Minibinder variants against transcription and mRNA export factor ENY2

Target, ENY2: YPREVVQDPEYSCWWREAERGLKELLRAKLIECGWKDQLKAHCKEVIKEKGLEHVTVDDLVAEITPKGRALVPDSVKKELLQRIRTFLAQHASL

Starting binder: MSESEIIDALFEIFEMQIIVEVLIQKAKQKIRELKREVRRLKGSGEAEEEVKRRIRRLKRMLRRLRRMRRSLKAQLDALTQ

Modelled complex:
């Protein structure tokens, strides 16, 4: 975003944050709370247990989804919900 | 779609992205290991061919995973627009 933000900072900065805001906010928050690293570690454990050549994506989803939801702080969920509401209200016509 | 459903979809996509990326890296690592094993077994007949078959299976798995990674990125982009 460097040149577009500098040359037209009000428009470009706002839109760049909106486009990446929902997914980058969630990604950043999940990294900060250790969610991503913990799920990666659990995924590697399941692969080791089942064997790389025998494991499926569905197997891994079943093993990590309950843990993934338990690791997210409520404050992160609430902030994300608020951002989604704001984003949808501002850009429903786009 | 309700706000709760949007959040659930985002988590599912992120979980899948983690799974697929871990599998890609593990498959790449295993292929490198097996390629070294093929060189060690050069000329050993069936043992060499068995390792080559495992490499081919992992390469097919890797291609499928890379397609899935692209699809997940597209799904994520569509969801937040």
């Amino acid at each position: 975003y460097p040149r577009e933000v500098v040359q037209d900072p009000e428009y470009s900065c706002w839109w760049r944050e909106a486009e990446r805001g929902l997914k980058e906010l969630l990604r950043a928050k999940l990294i900060e709370c250790g969610w991503k690293d913990q799920l990666k570690a659990h995924c590697k454990e399941v692969i080791k247990e089942k064997g790389l050549e025998h494991v499926t994506v569905d197997d891994l989803v079943a093993e990590i989804t309950p843990k993934g939801r338990a690791l997210v702080p409520d404050s992160v969920k609430k902030e994300l919900l608020q951002r989604i509401r704001t984003f949808l209200a501002q850009h429903a016509s786009l | 779609m309700s706000e709760s459903e949007i959040i659930d979809a985002l988590f599912e996509i992120f979980e899948m992205q983690i799974i697929v990326e871990v599998l890609i890296q593990k498959a790449k690592q295993k292929i490198r290991e097996l390629k070294r094993e093929v060189r060690r077994l050069k000329g050993s007949g069936e043992a060499e061919e068995e390792v080559k078959r495992r490499i081919r299976r992992l390469k097919r798995m890797l291609r499928r995973l890379r397609r899935m990674r692209r699809s997940l990125k597209a799904q994520l982009d569509a969801l937040t627009q």

All structures and outcomes described here come from computation, and none has been measured in the laboratory.

1. Mutating the binder's Phe11 to Leu and Met61 to Ala is predicted to diminish binding. In the starting design, Phe11 on helix 1 lies against target Leu30, Arg69 and Val72, while Met61 on helix 2 only grazes target Leu52 and Val55. The variant cannot be placed reliably on ENY2, so its contacts offer no explanation, and neither mutation can be singled out. The starting binder remains the working design.

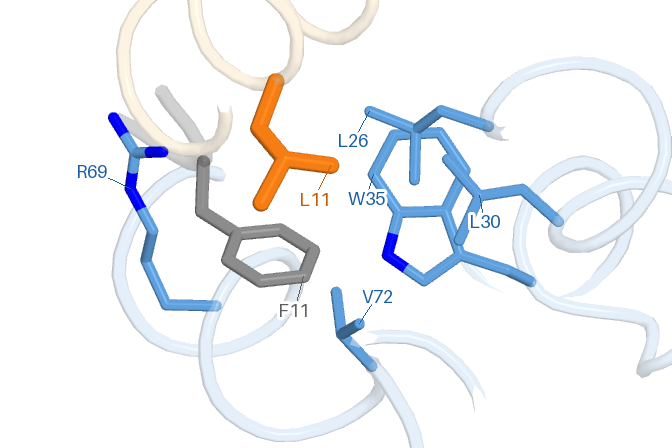
Binder Phe11 to Leu near target Leu30, Arg69 and Val72, with the old side chain in gray, the new one in orange and target residues in blue. Dashes in these pictures mark polar contacts in a single prediction; the text counts only contacts that most of the models share.

2. With Lys30 to Tyr on helix 1, the binder is far less likely to bind, by the model. Lys30 rests on target Leu52, whereas the tyrosine variant has no dependable bound arrangement. A rigid ring may fit poorly where a flexible, charged chain lies, though no reliable structure confirms this.

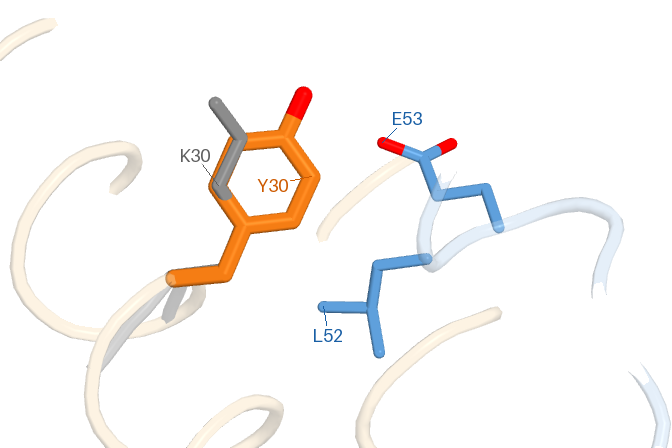
Binder Lys30 to Tyr, overlaid on the working design's pose, beside target Leu52 and Glu53.

3. Glu12 to Gln, on the binder's helix 1, scores far above the working design and takes its place. Both side chains merely brush target Arg69. The mutation removes a negative charge while keeping nearly the same shape, but the contacts do not explain so large a gain.

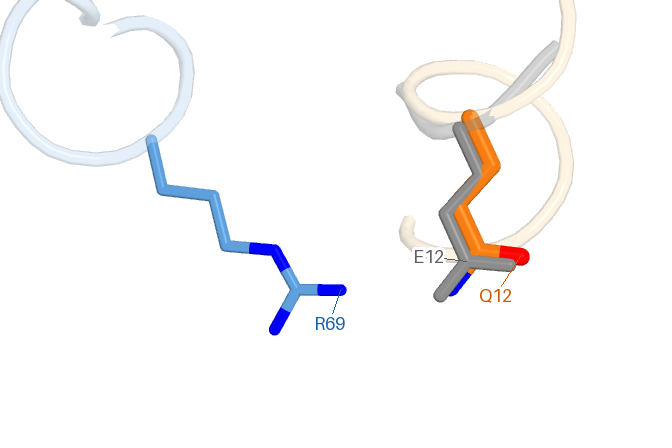
Binder Glu12 to Gln beside target Arg69.

4. Together, binder Phe11 to Tyr and Lys30 to Leu are predicted to be severely damaging. Residue 11 keeps target Val72 but trades Leu30 for Arg69. The binder's new Leu30 meets target Leu52 and Glu53, while its Leu58 loses both, and its Asp77 loses a salt bridge to target Lys23. Design 2 makes the removal of Lys30 a suspect, although the added hydroxyl could also contribute.

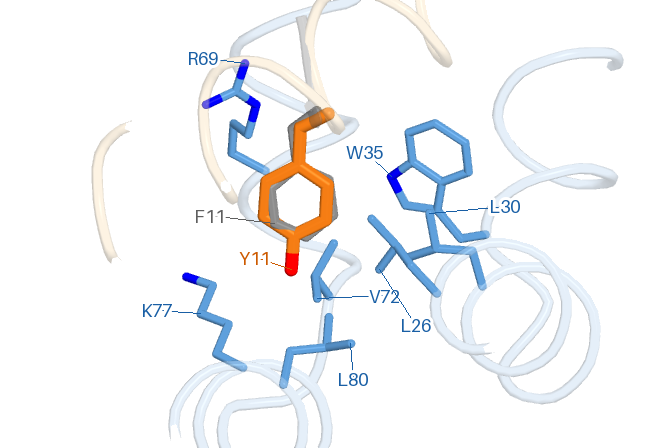
Binder Phe11 to Tyr among target Leu30, Trp35, Arg69 and Val72.

5. A binder carrying Phe14 to Val and Met61 to Leu is predicted to bind much more weakly. Phe14 on helix 1 spans target Leu26, Arg27, Leu30 and Trp35, of which valine reaches only Trp35. Residue 61 goes from marginal contact to none that persists. Losing the ring's broad, mostly hydrophobic coverage is the likelier cause, and new contacts from binder Phe11 to target Trp35 and Leu80 do not compensate.

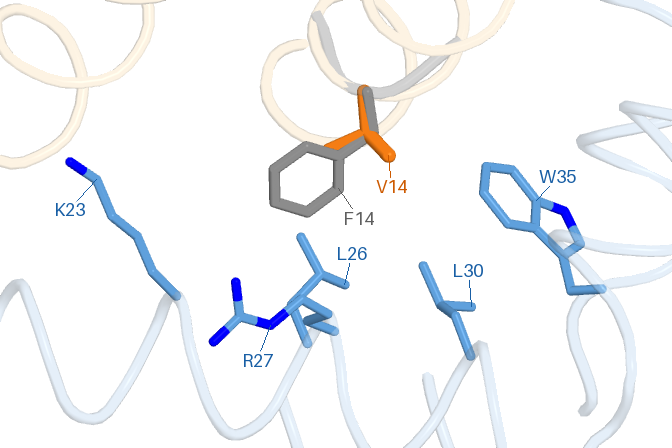
Binder Phe14 to Val facing target Leu26, Arg27, Leu30 and Trp35.

6. Near the binder's N-terminus, Glu3 to Gln is predicted to be tolerated, with no gain to carry forward. Glutamate touches target Ile84, Arg85 and Leu88, and glutamine retains only Ile84. Neither the charge nor the extra contacts seem important at this end of the helix.

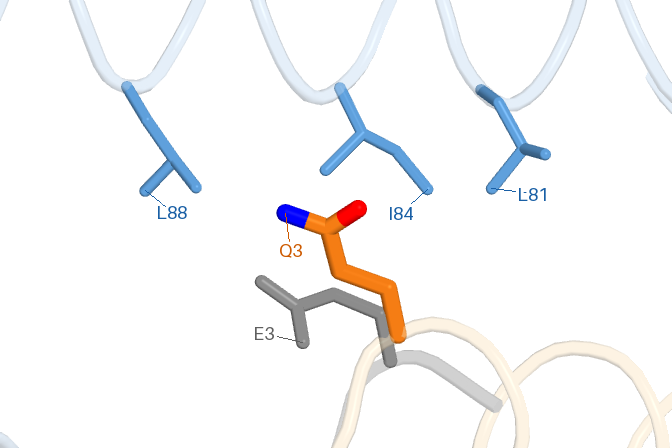
Binder Glu3 to Gln near target Leu81, Ile84 and Leu88, with the earlier binder overlaid on the new pose.

7. Ala27 to Met on binder helix 1 scores below the working design. Alanine scarcely reaches target Leu52, while methionine settles against it. However, binder Leu58 loses target Leu52 and Glu53, even as binder Arg57 gains a salt bridge to Glu53. The longer side chain may displace packing that helix 2 already supplies.

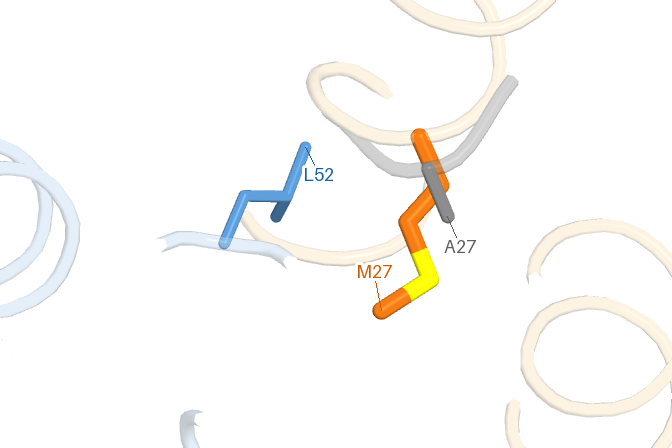
Binder Ala27 to Met next to target Leu52.

8. Changing binder Phe11 to Gly leaves predicted binding about level, and the working design stays. The ring's packing against target Leu30 and Val72 gives way to glancing contacts. Meanwhile, binder Ser4 gains a hydrogen bond to target Lys77, and binder Ile7 picks up target Val72 and Lys77 while releasing Ile84. The ring appears dispensable, perhaps because its neighbours compensate.

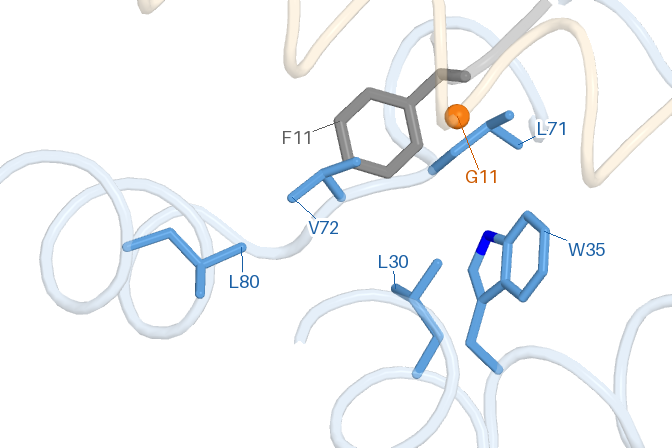
Binder Phe11 to Gly among target Leu30, Trp35, Val72 and Leu80.

9. The binder with Phe11 to Ile and Ile19 to Met scores about the same as the working design and is not kept. Ile11 holds target Val72 but not Leu30. Met19 on helix 1 preserves the contacts with target Leu60, Val61 and Ile64 and adds Cys43, as suits a longer hydrophobic chain. Elsewhere, changes may cancel: binder Asp8 gains a salt bridge to target Lys77, while binder Glu15 loses its hydrogen bond to target Thr65.

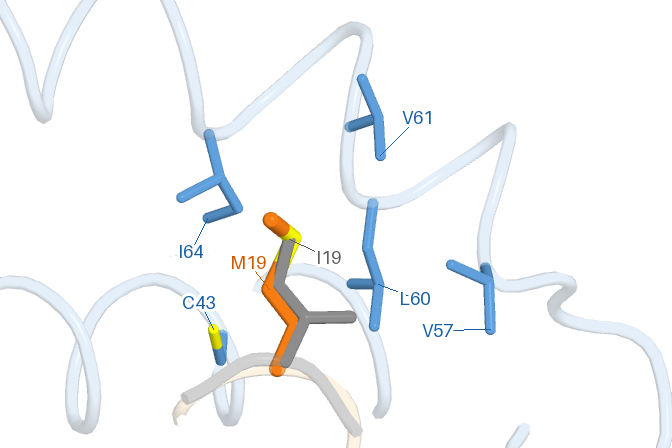
Binder Ile19 to Met against target Cys43, Leu60, Val61 and Ile64.

10. Ile6 to Trp on binder helix 1 and Leu76 to Glu on helix 2 are predicted to boost binding, and both enter the working design. Ile6 contacts target Ile84 and Leu88; the larger tryptophan keeps Ile84 and exchanges Leu88 for Glu19 and Leu22. Glu76 retains leucine's packing against target Lys23 and forms salt bridges with Lys23 and Arg27, although it sits near the like-charged Glu24 and binder Asp77 loses its own bridge to Lys23. Either the ring's reach or the new charge pairing could account for the gain.

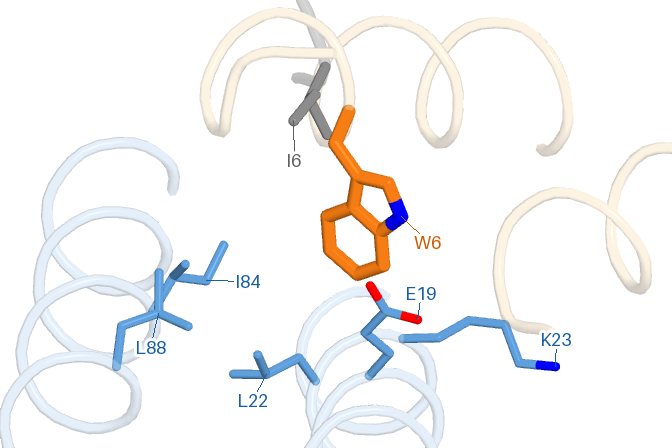
Binder Ile6 to Trp near target Glu19, Leu22, Ile84 and Leu88.

11. By the model, Ile18 to Val with Ile19 to Arg makes the binder far less likely to bind. Ile18 on helix 1 nestles among target Trp35, Lys36, Leu39 and Lys40, and Ile19 against target Leu60, Val61 and Ile64. No trustworthy placement emerges for the variant. Forcing a charge into that hydrophobic patch is a plausible cause, though shortening residue 18 may add to it.

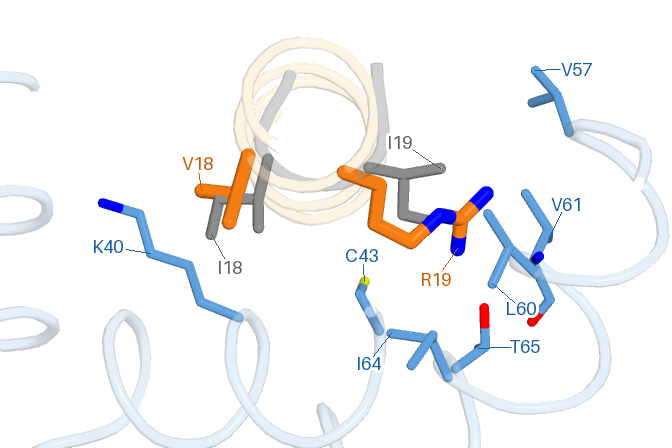
Binder Ile19 to Arg and Ile18 to Val, overlaid on the working design's pose, near target Lys40, Leu60, Val61 and Ile64.

12. With Asp8 to Glu and Phe11 to Ile, both on helix 1, the binder is predicted to bind more tightly and becomes the working design. Asp8 pairs with target Lys77 alone, whereas the longer glutamate bridges both Arg69 and Lys77. Ile11 keeps target Val72 and gives up Leu26, Leu30 and Lys77. Since Ile11 also appears in the neutral design 9, the added salt bridge is an attractive explanation, but Glu8 is never tested alone.

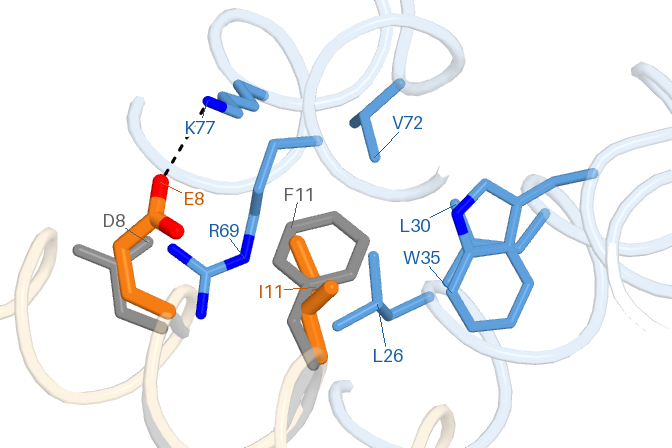
Binder Phe11 to Ile and Asp8 to Glu near target Leu30, Arg69, Val72 and Lys77.

13. Binder Leu34 to Tyr, on helix 1, makes little difference to predicted binding and is left out. Leucine hardly meets target Glu53, while tyrosine lies against it and forms a hydrogen bond. Binder Arg54 and Leu58 lose their own contacts with Glu53, so that residue seems simply to change partners.

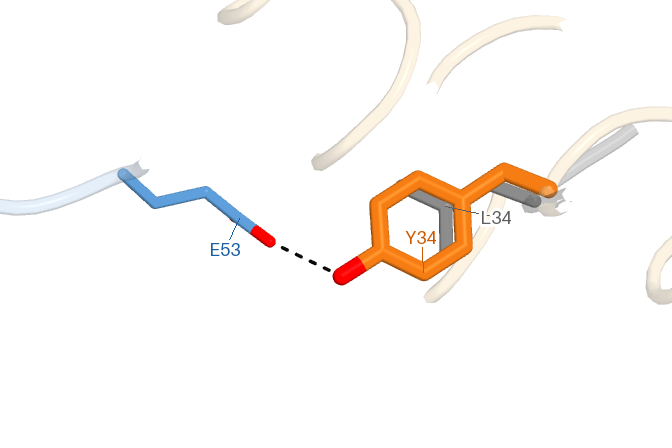
Binder Leu34 to Tyr beside target Glu53.

14. Combining binder Phe14 to Gln and Thr80 to Trp gives a design that scores far below the working design. Glutamine keeps only target Trp35, abandoning Lys23, Leu26, Arg27 and Leu30. At the end of helix 2, Trp80 adds target Glu19 and Leu22 to threonine's contact with Lys23, but binder Trp6 loses Leu22. The echo of design 5 points to the missing Phe14, though competition between the tryptophans may also matter.

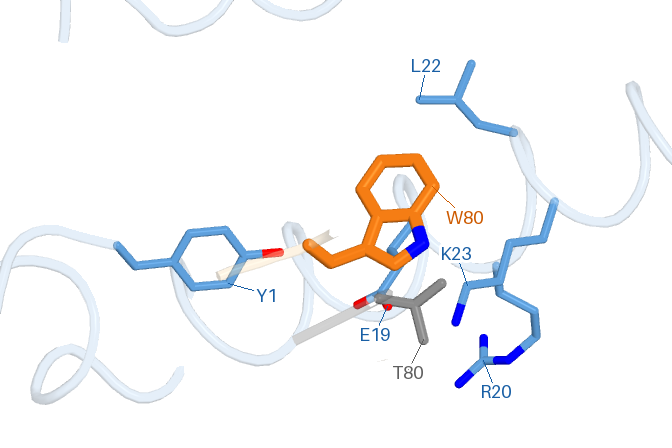
Binder Thr80 to Trp near target Glu19, Leu22 and Lys23.

15. The binder mutations Ile19 to Met and Thr80 to His are predicted to be tolerated, without earning a place in the working design. Met19 again adds target Cys43, and binder Glu15 again loses its hydrogen bond to target Thr65. Residue 80 swaps packing against target Lys23 for a hydrogen bond to Glu19. Gains and losses appear to balance.

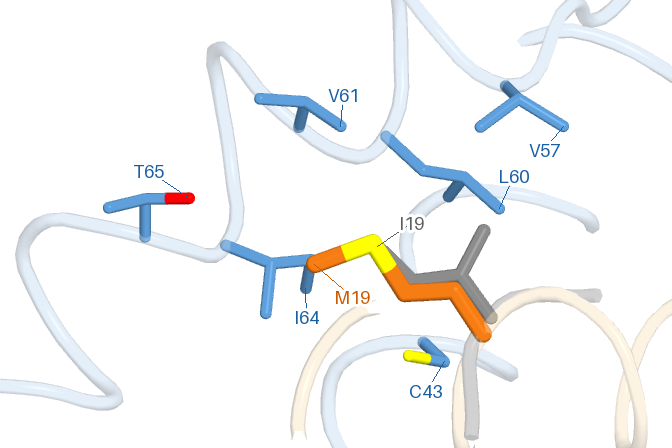
Binder Ile19 to Met among target Cys43, Leu60, Val61, Ile64 and Thr65.

16. Leu10 to Glu and Phe14 to Pro, both in binder helix 1, are predicted to diminish binding. Residue 10 keeps target Lys23, loses Leu26 and brings a negative charge close to Glu19. Pro14 touches only target Trp35, and binder Trp6 and Ile7 both lose target Ile84. Charge repulsion, lost packing and proline's tendency to distort helices could each contribute.

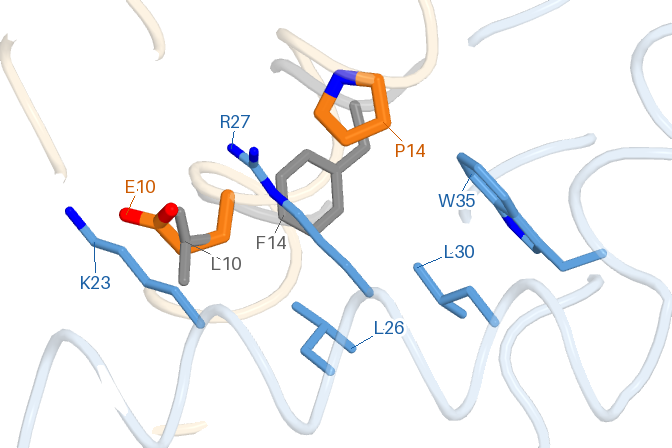
Binder Phe14 to Pro and Leu10 to Glu facing target Lys23, Leu26, Arg27, Leu30 and Trp35.

Design 12 is the best overall and scores far above the starting binder, with a confidently modelled interface. It carries Ile6 to Trp, Asp8 to Glu, Phe11 to Ile, Glu12 to Gln and Leu76 to Glu.

Final binder: MSESEWIEALIQIFEMQIIVEVLIQKAKQKIRELKREVRRLKGSGEAEEEVKRRIRRLKRMLRRLRRMRRSLKAQEDALTQ

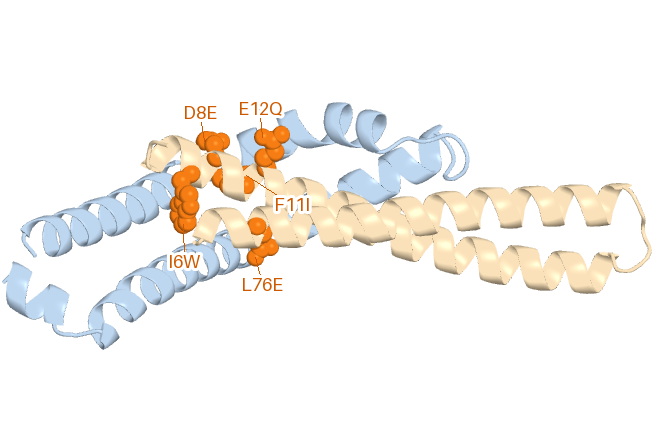
The final complex, with the target in pale blue, the binder in pale orange and side chains that differ from the start as orange spheres.

The predictions favor a long hydrophobic face on binder helix 1. Phe14 covers target Leu26, Leu30 and Trp35, and every design replacing it scores lower, though always alongside a second mutation. Binder Ile7, Leu10, Ile18, Val22 and Leu23 extend that face. Position 19 suits isoleucine or methionine against target Leu60, Val61 and Ile64, while position 11 needs no aromatic ring.

Around this core, the model prefers neutral Gln12 to glutamate. It also favors, each as part of a pair of mutations, Trp6 reaching target Leu22 and Ile84, Glu8 facing target Arg69 and Lys77, and Glu76 facing target Lys23 and Arg27. The predictions argue against small or polar residues at binder position 14, charges at 10 or 19, extra bulk at 27 and replacing Lys30 with tyrosine or leucine. New contacts around target Leu52 and Glu53 bring no predicted benefit when they displace those the binder already makes.